User: The target is Rap guanine nucleotide exchange factor 1 (epac-1) from Caenorhabditis elegans.

Target sequence: CGYSVMAGKAEKILEYVLETRIDALGDDISELDVFVEDFILTHDAFMPDNTVCNFLKSYYFRTPYRATRDSITDSCTEEVRCKRRVVQFVYVWCSLLRVNFFLNPVTNSFVEELFCHVIDDRKRLGGMEDILTRIGSIR

Starting minibinder: DPFKLLRKARQYLSEGQHDRALDVLEKALSIDPDDPYVWYFMGWVYRKMGDLEKAAEHFERAVELAPDDELYLRFLARVYEELGRKEEAEKLYERARELE

A model of the two together, with the target as the first chain:
């Protein structure tokens, strides 16, 4: 149906944002990106907040399909990269919406849930300290 | 309710209805004319419309109301660059870098 096609396109757009636009910001998260701004400020019409949060959670837990063919270090790096992308996106999302992000119970509770996942993952994954600092600063 | 007005403005923007988004944001300013977030958001809408001079005016007001906000400084600096005012933009980027 139309909703299914729209949801698929929205998820591909968000995946593009995570893998290309958020990655291009790197550690300089304070720089602006017009594409990310457009998505964050206008997505309500085609991708509700809970749908965005559900996709982000799914993406956060991705394990690269070919991890067993690469070295253990390479597979851990790719897993952590997915988590970093999500946390960096949420940081930008919060920064652009300010108090309106936290007044929304869907996005507010998602940050708390994500924070708990980062804490848990730090127990088994190296390279999570910058991610933990970033999600903790969102509060 | 300013939260509802901002949500309504975002809905209008996603539908390409820039003038209606601005009307709603003007209502938000009538409730709190000193809210730097509303000024910043109107500046963003004007930039989307291609009205760089009005974008700058609204971002300038946001910076006046919140002079230590790194992101408002960067939004104003980017519009100054687009207007060809590179020296003014560089001053603002330097201020933003000196903040957190």
């Amino acid at each position: 149906c139309g909703y299914s096609v729209m949801a698929g396109k929205a998820e591909k757009i968000l995946e593009y944002v995570l893998e290309t636009r958020i990655d291009a910001l790197g550690d300089d998260i304070s720089e602006l990106d017009v594409f990310v701004e457009d998505f964050i400020l206008t997505h309500d019409a085609f991708m509700p907040d809970n749908t965005v949060c559900n996709f982000l959670k799914s993406y956060y837990f991705r394990t690269p399909y070919r991890a067993t063919r690469d070295s253990i270090t390479d597979s851990c790096t790719e897993e952590v990269r997915c988590k970093r992308r999500v946390v960096q996106f949420v940081y930008v999302w919060c920064s652009l919406l300010r108090v309106n992000f936290f007044l929304n119970p869907v996005t507010n509770s998602f940050v708390e849930e994500l924070f708990c996942h980062v804490i848990d993952d730090r127990k088994r994954l190296g390279g999570m300290e910058d991610i933990l600092t970033r999600i903790g600063s969102i509060r | 309710d300013p939260f509802k007005l901002l949500r309504k403005a975002r809905q209008y923007l996603s539908e390409g209805q820039h003038d209606r988004a601005l009307d709603v944001l003007e209502k938000a300013l009538s409730i709190d004319p000193d809210d730097p977030y509303v000024w910043y958001f109107m500046g963003w809408v004007y930039r989307k419309m291609g009205d760089l001079e009005k974008a700058a005016e609204h971002f300038e007001r946001a910076v006046e109301l919140a002079p230590d906000d790194e992101l408002y400084l960067r939004f104003l600096a980017r519009v100054y660059e687009e207007l060809g005012r590179k020296e003014e933009a560089e001053k603002l980027y330097e201020r933003a870098r000196e903040l957190e």

Expert: All structures and binding effects discussed here are computed, not measured.

User: What does Arg74→Ser do to the binder?

Expert: Arg74, in helix 5, rests against the target's Ser30. Serine is computed to be strongly unfavorable, so the starting design remains the reference. The mutant has no reliably predicted binding position, which suggests that a long or positively charged side chain here helps seat the binder.

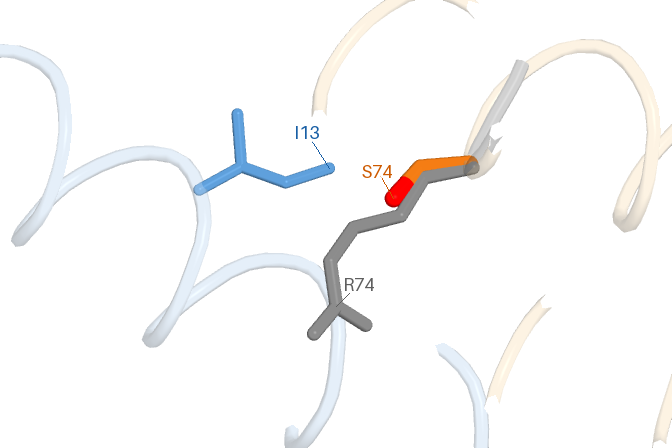
Arg74→Ser near target Ile13, with the old binder overlaid on the new pose, the old side chain gray, the new one orange and the target blue. Only one of the repeated predictions is pictured each time, with dashes for its possible hydrogen bonds; the text goes by what most predictions agree on, which may be fewer bonds.

User: What about Gln11→Arg/Arg74→Lys?

Expert: Gln11, in helix 1, has no consistent target contact, while Arg74 meets the target's Ser30. This pair is computed to be highly unfavorable, and neither substitution is kept. Again the binder cannot be placed with confidence, so contacts cannot show which is responsible.

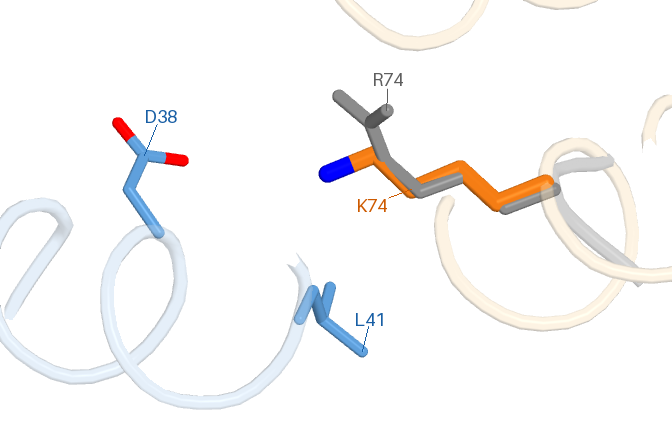
Arg74→Lys with target Asp38 and Leu41, the old binder overlaid on the new pose.

User: And Leu13→Met/Arg74→Lys?

Expert: Leu13, in helix 1, grazes the target's Thr42, and Arg74 lies against its Ser30. Computed to be slightly favorable, this mutant becomes the reference. Met13 still only grazes Thr42, but Lys74 hydrogen-bonds to Ser30's backbone and side chain and touches the target's Leu32. Lysine's flexible chain and amino group may suit this loop, although neither substitution is tested alone. Since lysine is tolerated here, Arg11 probably caused the previous setback.

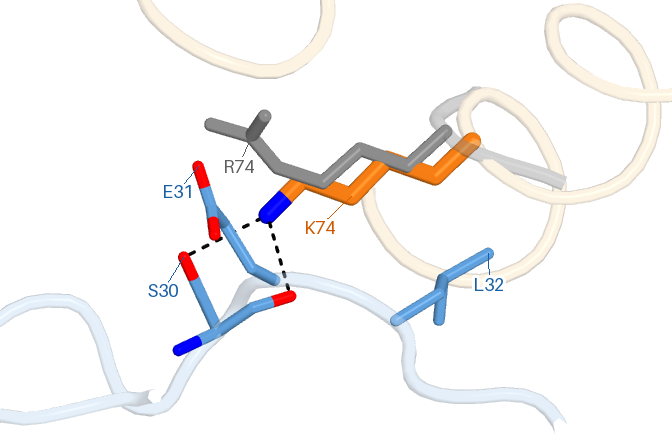
Arg74→Lys beside target Ser30, Glu31 and Leu32.

User: How does Met13→Leu/Tyr37→Trp compare?

Expert: Met13 brushes the target's Thr42. Tyr37, in helix 3, hydrogen-bonds to the target's Leu96 backbone and lies against its Leu97 and Arg98. The result is computed to be neutral, leaving the reference unchanged. Both new residues reproduce the old contacts, so either aromatic hydrogen-bond donor seems to serve at position 37.

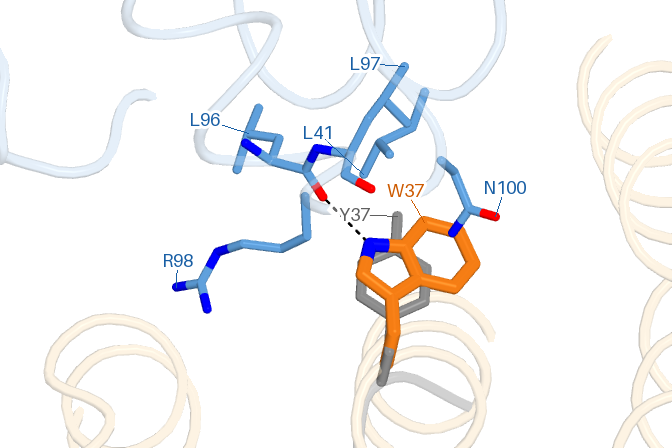
Tyr37→Trp among target Leu41, Leu96, Leu97, Arg98 and Asn100.

User: What happens with Met13→Leu/Phe75→Met?

Expert: Met13 lightly touches the target's Thr42, while Phe75, in helix 5, covers its Leu32, Glu37 and Leu96. The pair is computed to make little difference and is not carried forward. Met75 keeps only the Leu32 contact, and the binder's Trp44 gains a hydrogen bond to Glu37. That bond might offset the lost packing, or the ring may be dispensable.

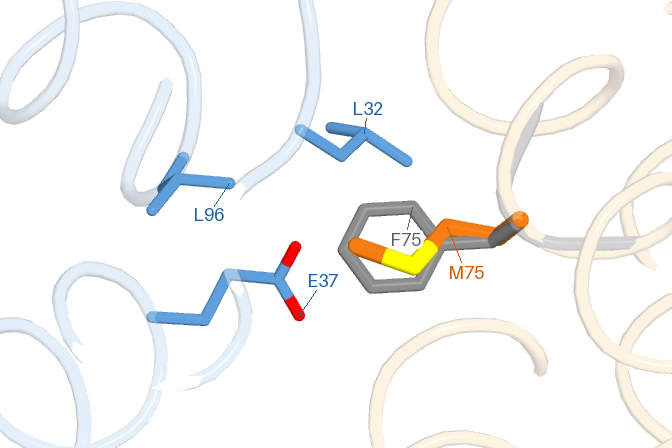
Phe75→Met with target Leu32, Glu37 and Leu96.

User: What is predicted for Phe3→Trp/Ser14→Ala?

Expert: Both sit in helix 1, Phe3 against the target's Asn100 and Ser14 against its Thr42. Together the substitutions are computed to be slightly favorable, and both enter the reference. Trp3, though larger, only skims Asn100, while Ala14 stays against Thr42. These contacts do not explain the gain, though alanine's preference for helices could contribute.

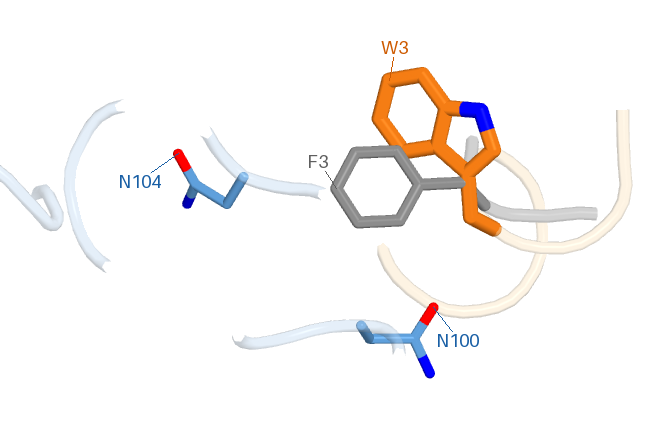
Phe3→Trp near target Asn100 and Asn104.

User: And Met13→Leu/Ala14→Ser?

Expert: Ala14 touches the target's Thr42, which Met13 scarcely reaches. This mutant is computed to be about equivalent, so the reference stands. Leu13 now meets the target's Leu41, and Ser14 its Ala45. Exchanging residues of similar size apparently shifts the packing along this target helix at little net cost.

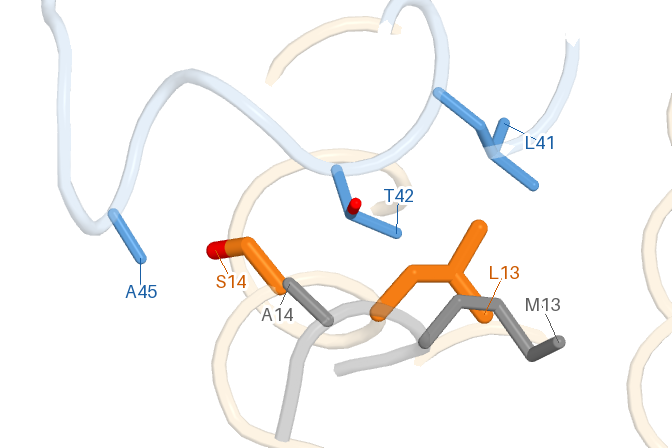
Met13→Leu/Ala14→Ser facing target Leu41, Thr42 and Ala45.

User: How about Arg7→Gln/Ala14→Ser?

Expert: In the reference, Arg7 of helix 1 makes marginal contact with the target's Asp44, and Ala14 rests on its Thr42. The combination is computed to be unfavorable and is dropped. Gln7 hydrogen-bonds to Asp44 and Ser14 keeps the Thr42 contact, but the binder's Lys74 loses a hydrogen bond to target Ser30 and its contact with target Leu32. Because Ser14 is tolerated in the previous mutant, removing a positive charge near the acidic Asp44 is the likelier cause.

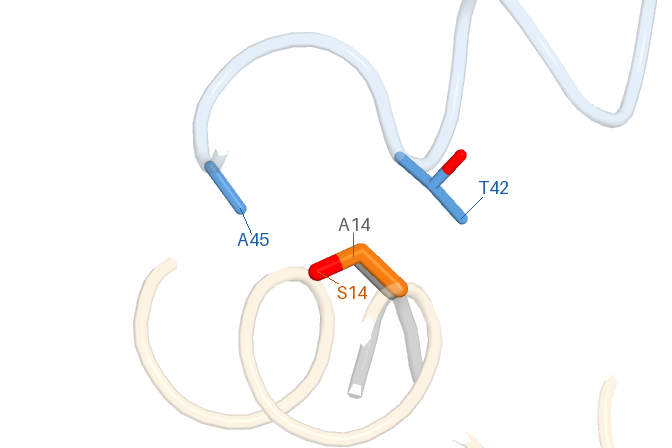
Ala14→Ser beside target Thr42 and Ala45.

User: What does Trp3→Phe/Ala14→Gly/Lys48→Arg do?

Expert: Trp3 skims the target's Asn100, Ala14 touches its Thr42, and Lys48, in helix 3, forms a salt bridge with its Asp38. The three together are computed to be favorable, giving a new reference. Phe3 lies against the target's Asn100, Leu103 and Asn104, while Gly14 just brushes its Thr42 and Ala45. Arg48 keeps the salt bridge and also reaches the target's Leu41, as does the binder's Met13. Glycine may allow a closer approach, and arginine's broad guanidinium group may add packing, but this mutant cannot separate their effects.

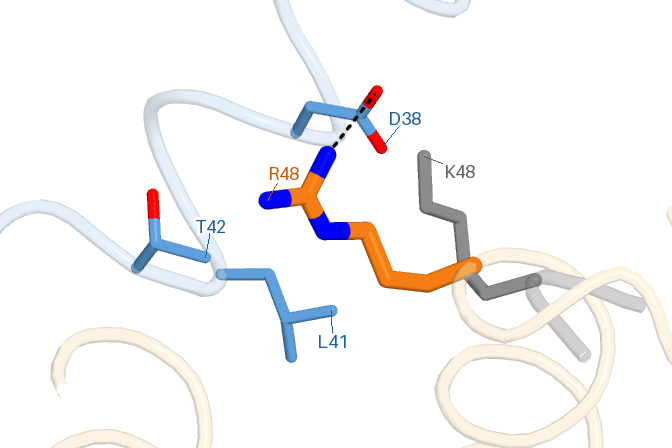
Lys48→Arg with target Asp38, Leu41 and Thr42.

User: And Glu94→Arg?

Expert: Glu94, in helix 6, makes no lasting contact with the target. Reversing its charge is computed to be neutral, and the reference keeps glutamate. Arg94 finds no steady partner either, which probably explains the indifference.

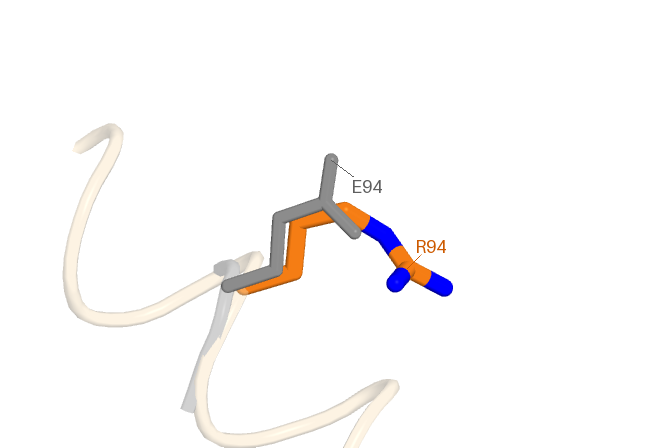
Glu94→Arg, with no target residue close enough to draw.

User: What comes of Leu6→Trp/Gly14→Ser/Arg48→Lys?

Expert: Leu6, in helix 1, grazes the target's Asn100, and Gly14 its Thr42 and Ala45. Arg48 pairs with target Asp38 and touches target Leu41. This set is computed to be strongly unfavorable, so the reference holds. Trp6 presses against the target's Leu97 and Asn100, Ser14 meets Thr42, and Lys48 keeps the salt bridge but loses Leu41. The binder's Phe3, Arg10 and Met13 also lose contacts, so added bulk may displace helix 1, though no single substitution can be blamed from this mutant.

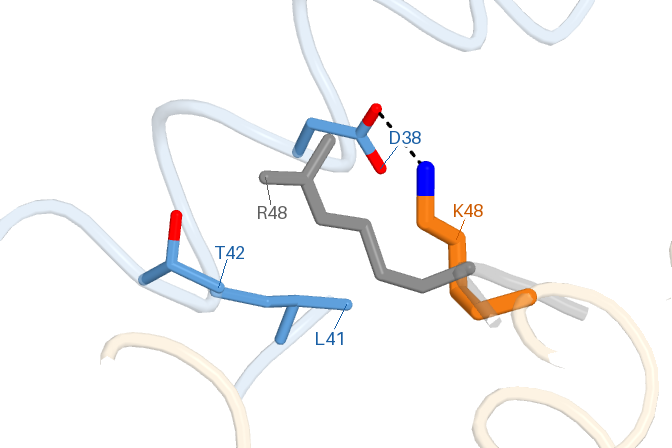
Arg48→Lys with target Asp38, Leu41 and Thr42.

User: How does Lys74→Ile fare?

Expert: Lys74 hydrogen-bonds to the target's Ser30 and leans on its Leu32. Isoleucine is computed to be very unfavorable, and lysine stays. Ile74 touches Ser30, but its branched hydrocarbon side chain cannot donate hydrogen bonds. Taken with the serine result, this suggests that the target loop prefers a long, positively charged donor.

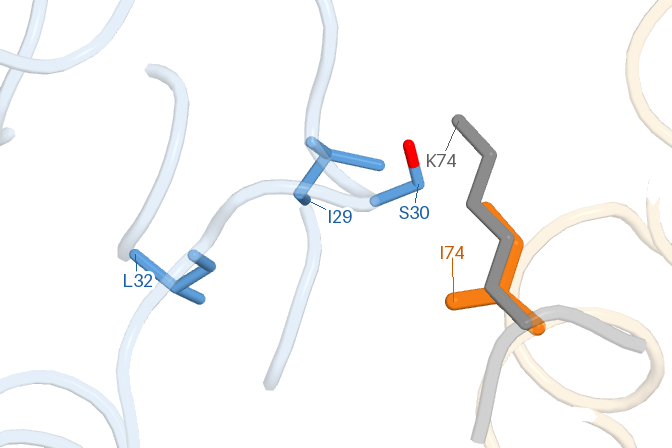
Lys74→Ile beside target Ile29, Ser30 and Leu32.

User: What about Leu6→Trp/Gly14→Ser?

Expert: Leu6 has only glancing contact with the target's Asn100, as Gly14 has with its Thr42 and Ala45. Computed to be unfavorable, the pair is not adopted. Trp6 lies against target Leu97 and Asn100, and Ser14 against Thr42 and Ala45. However, the binder's Phe3 loses target Asn104, and its Arg10 loses packing with target Leu41 and Leu97, perhaps because tryptophan crowds these neighbors. The penalty is smaller than when Arg48→Lys is included, which supports arginine at position 48.

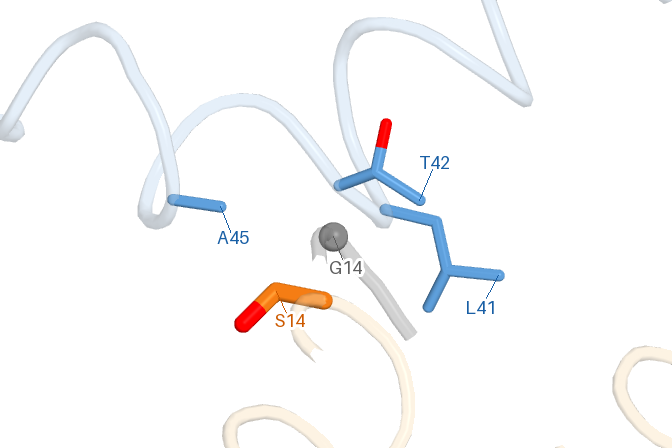
Gly14→Ser facing target Leu41, Thr42 and Ala45.

User: And Met13→Leu/Glu100→Lys?

Expert: Met13 rests on the target's Leu41, and Glu100, at the binder's C-terminus, hydrogen-bonds to target Ser30. The effect is computed to be neutral, so the reference is retained. Both contacts persist, and Lys100 adds a salt bridge to the target's Asp28, while the binder's Arg48 loses its bridge to target Asp38. The gain and loss may cancel.

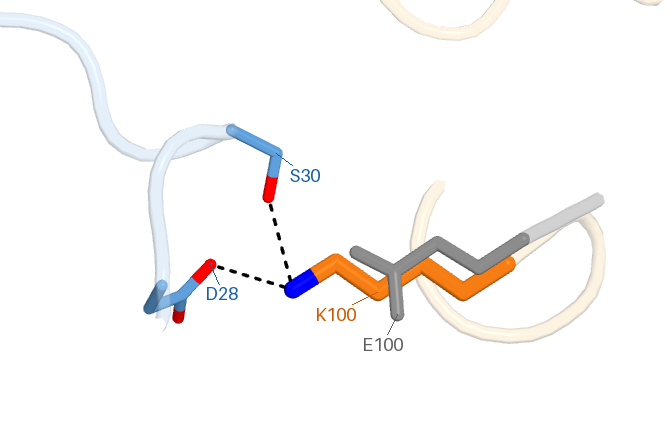
Glu100→Lys near target Asp28 and Ser30.

User: Which design is best overall, and what does this target want from a binder?

Expert: The best carries Leu13→Met/Ser14→Gly/Lys48→Arg/Arg74→Lys. It is computed to be far more favorable than the start, with a confidently predicted interface.

Its sequence: DPFKLLRKARQYMGEGQHDRALDVLEKALSIDPDDPYVWYFMGWVYRRMGDLEKAAEHFERAVELAPDDELYLKFLARVYEELGRKEEAEKLYERARELE

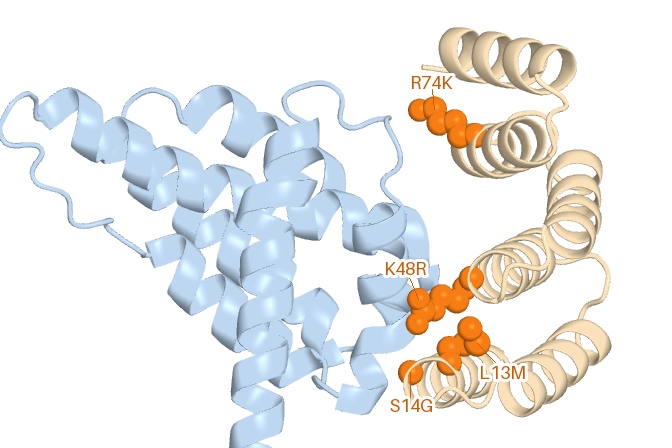
The final complex, with the target pale blue, the binder pale orange and side chains that differ from the start as orange spheres.

The predictions favor hydrophobic packing surrounded by long, positively charged side chains. The binder's Tyr37, Phe41, Trp44 and Phe75 together cover the target's Leu32, Leu41, Leu96 and Leu97, while binder Phe3 reaches target Leu103. Binder Arg7 pairs with target Asp44 and Asp49, binder Arg48 with target Asp38, and binder Arg78 with target Glu37. The binder's Arg10 hydrogen-bonds to the target's Ile40 backbone and His43, and binder Asp69 complements target Arg98. Several of these positions are never varied, so their importance is inferred from contacts alone.

The clearest predicted preferences in the binder are lysine or arginine at 74 and arginine at 48. Combined substitutions also point toward arginine at 7 and are consistent with a small residue at 14. Leucine at 13, tryptophan at 37, methionine at 75 and charge reversals at 94 and 100 appear tolerated. The predictions argue against serine or isoleucine at 74 and, less certainly, against arginine at 11, glutamine at 7 and tryptophan at 6, where new contacts seem to come at the expense of existing ones.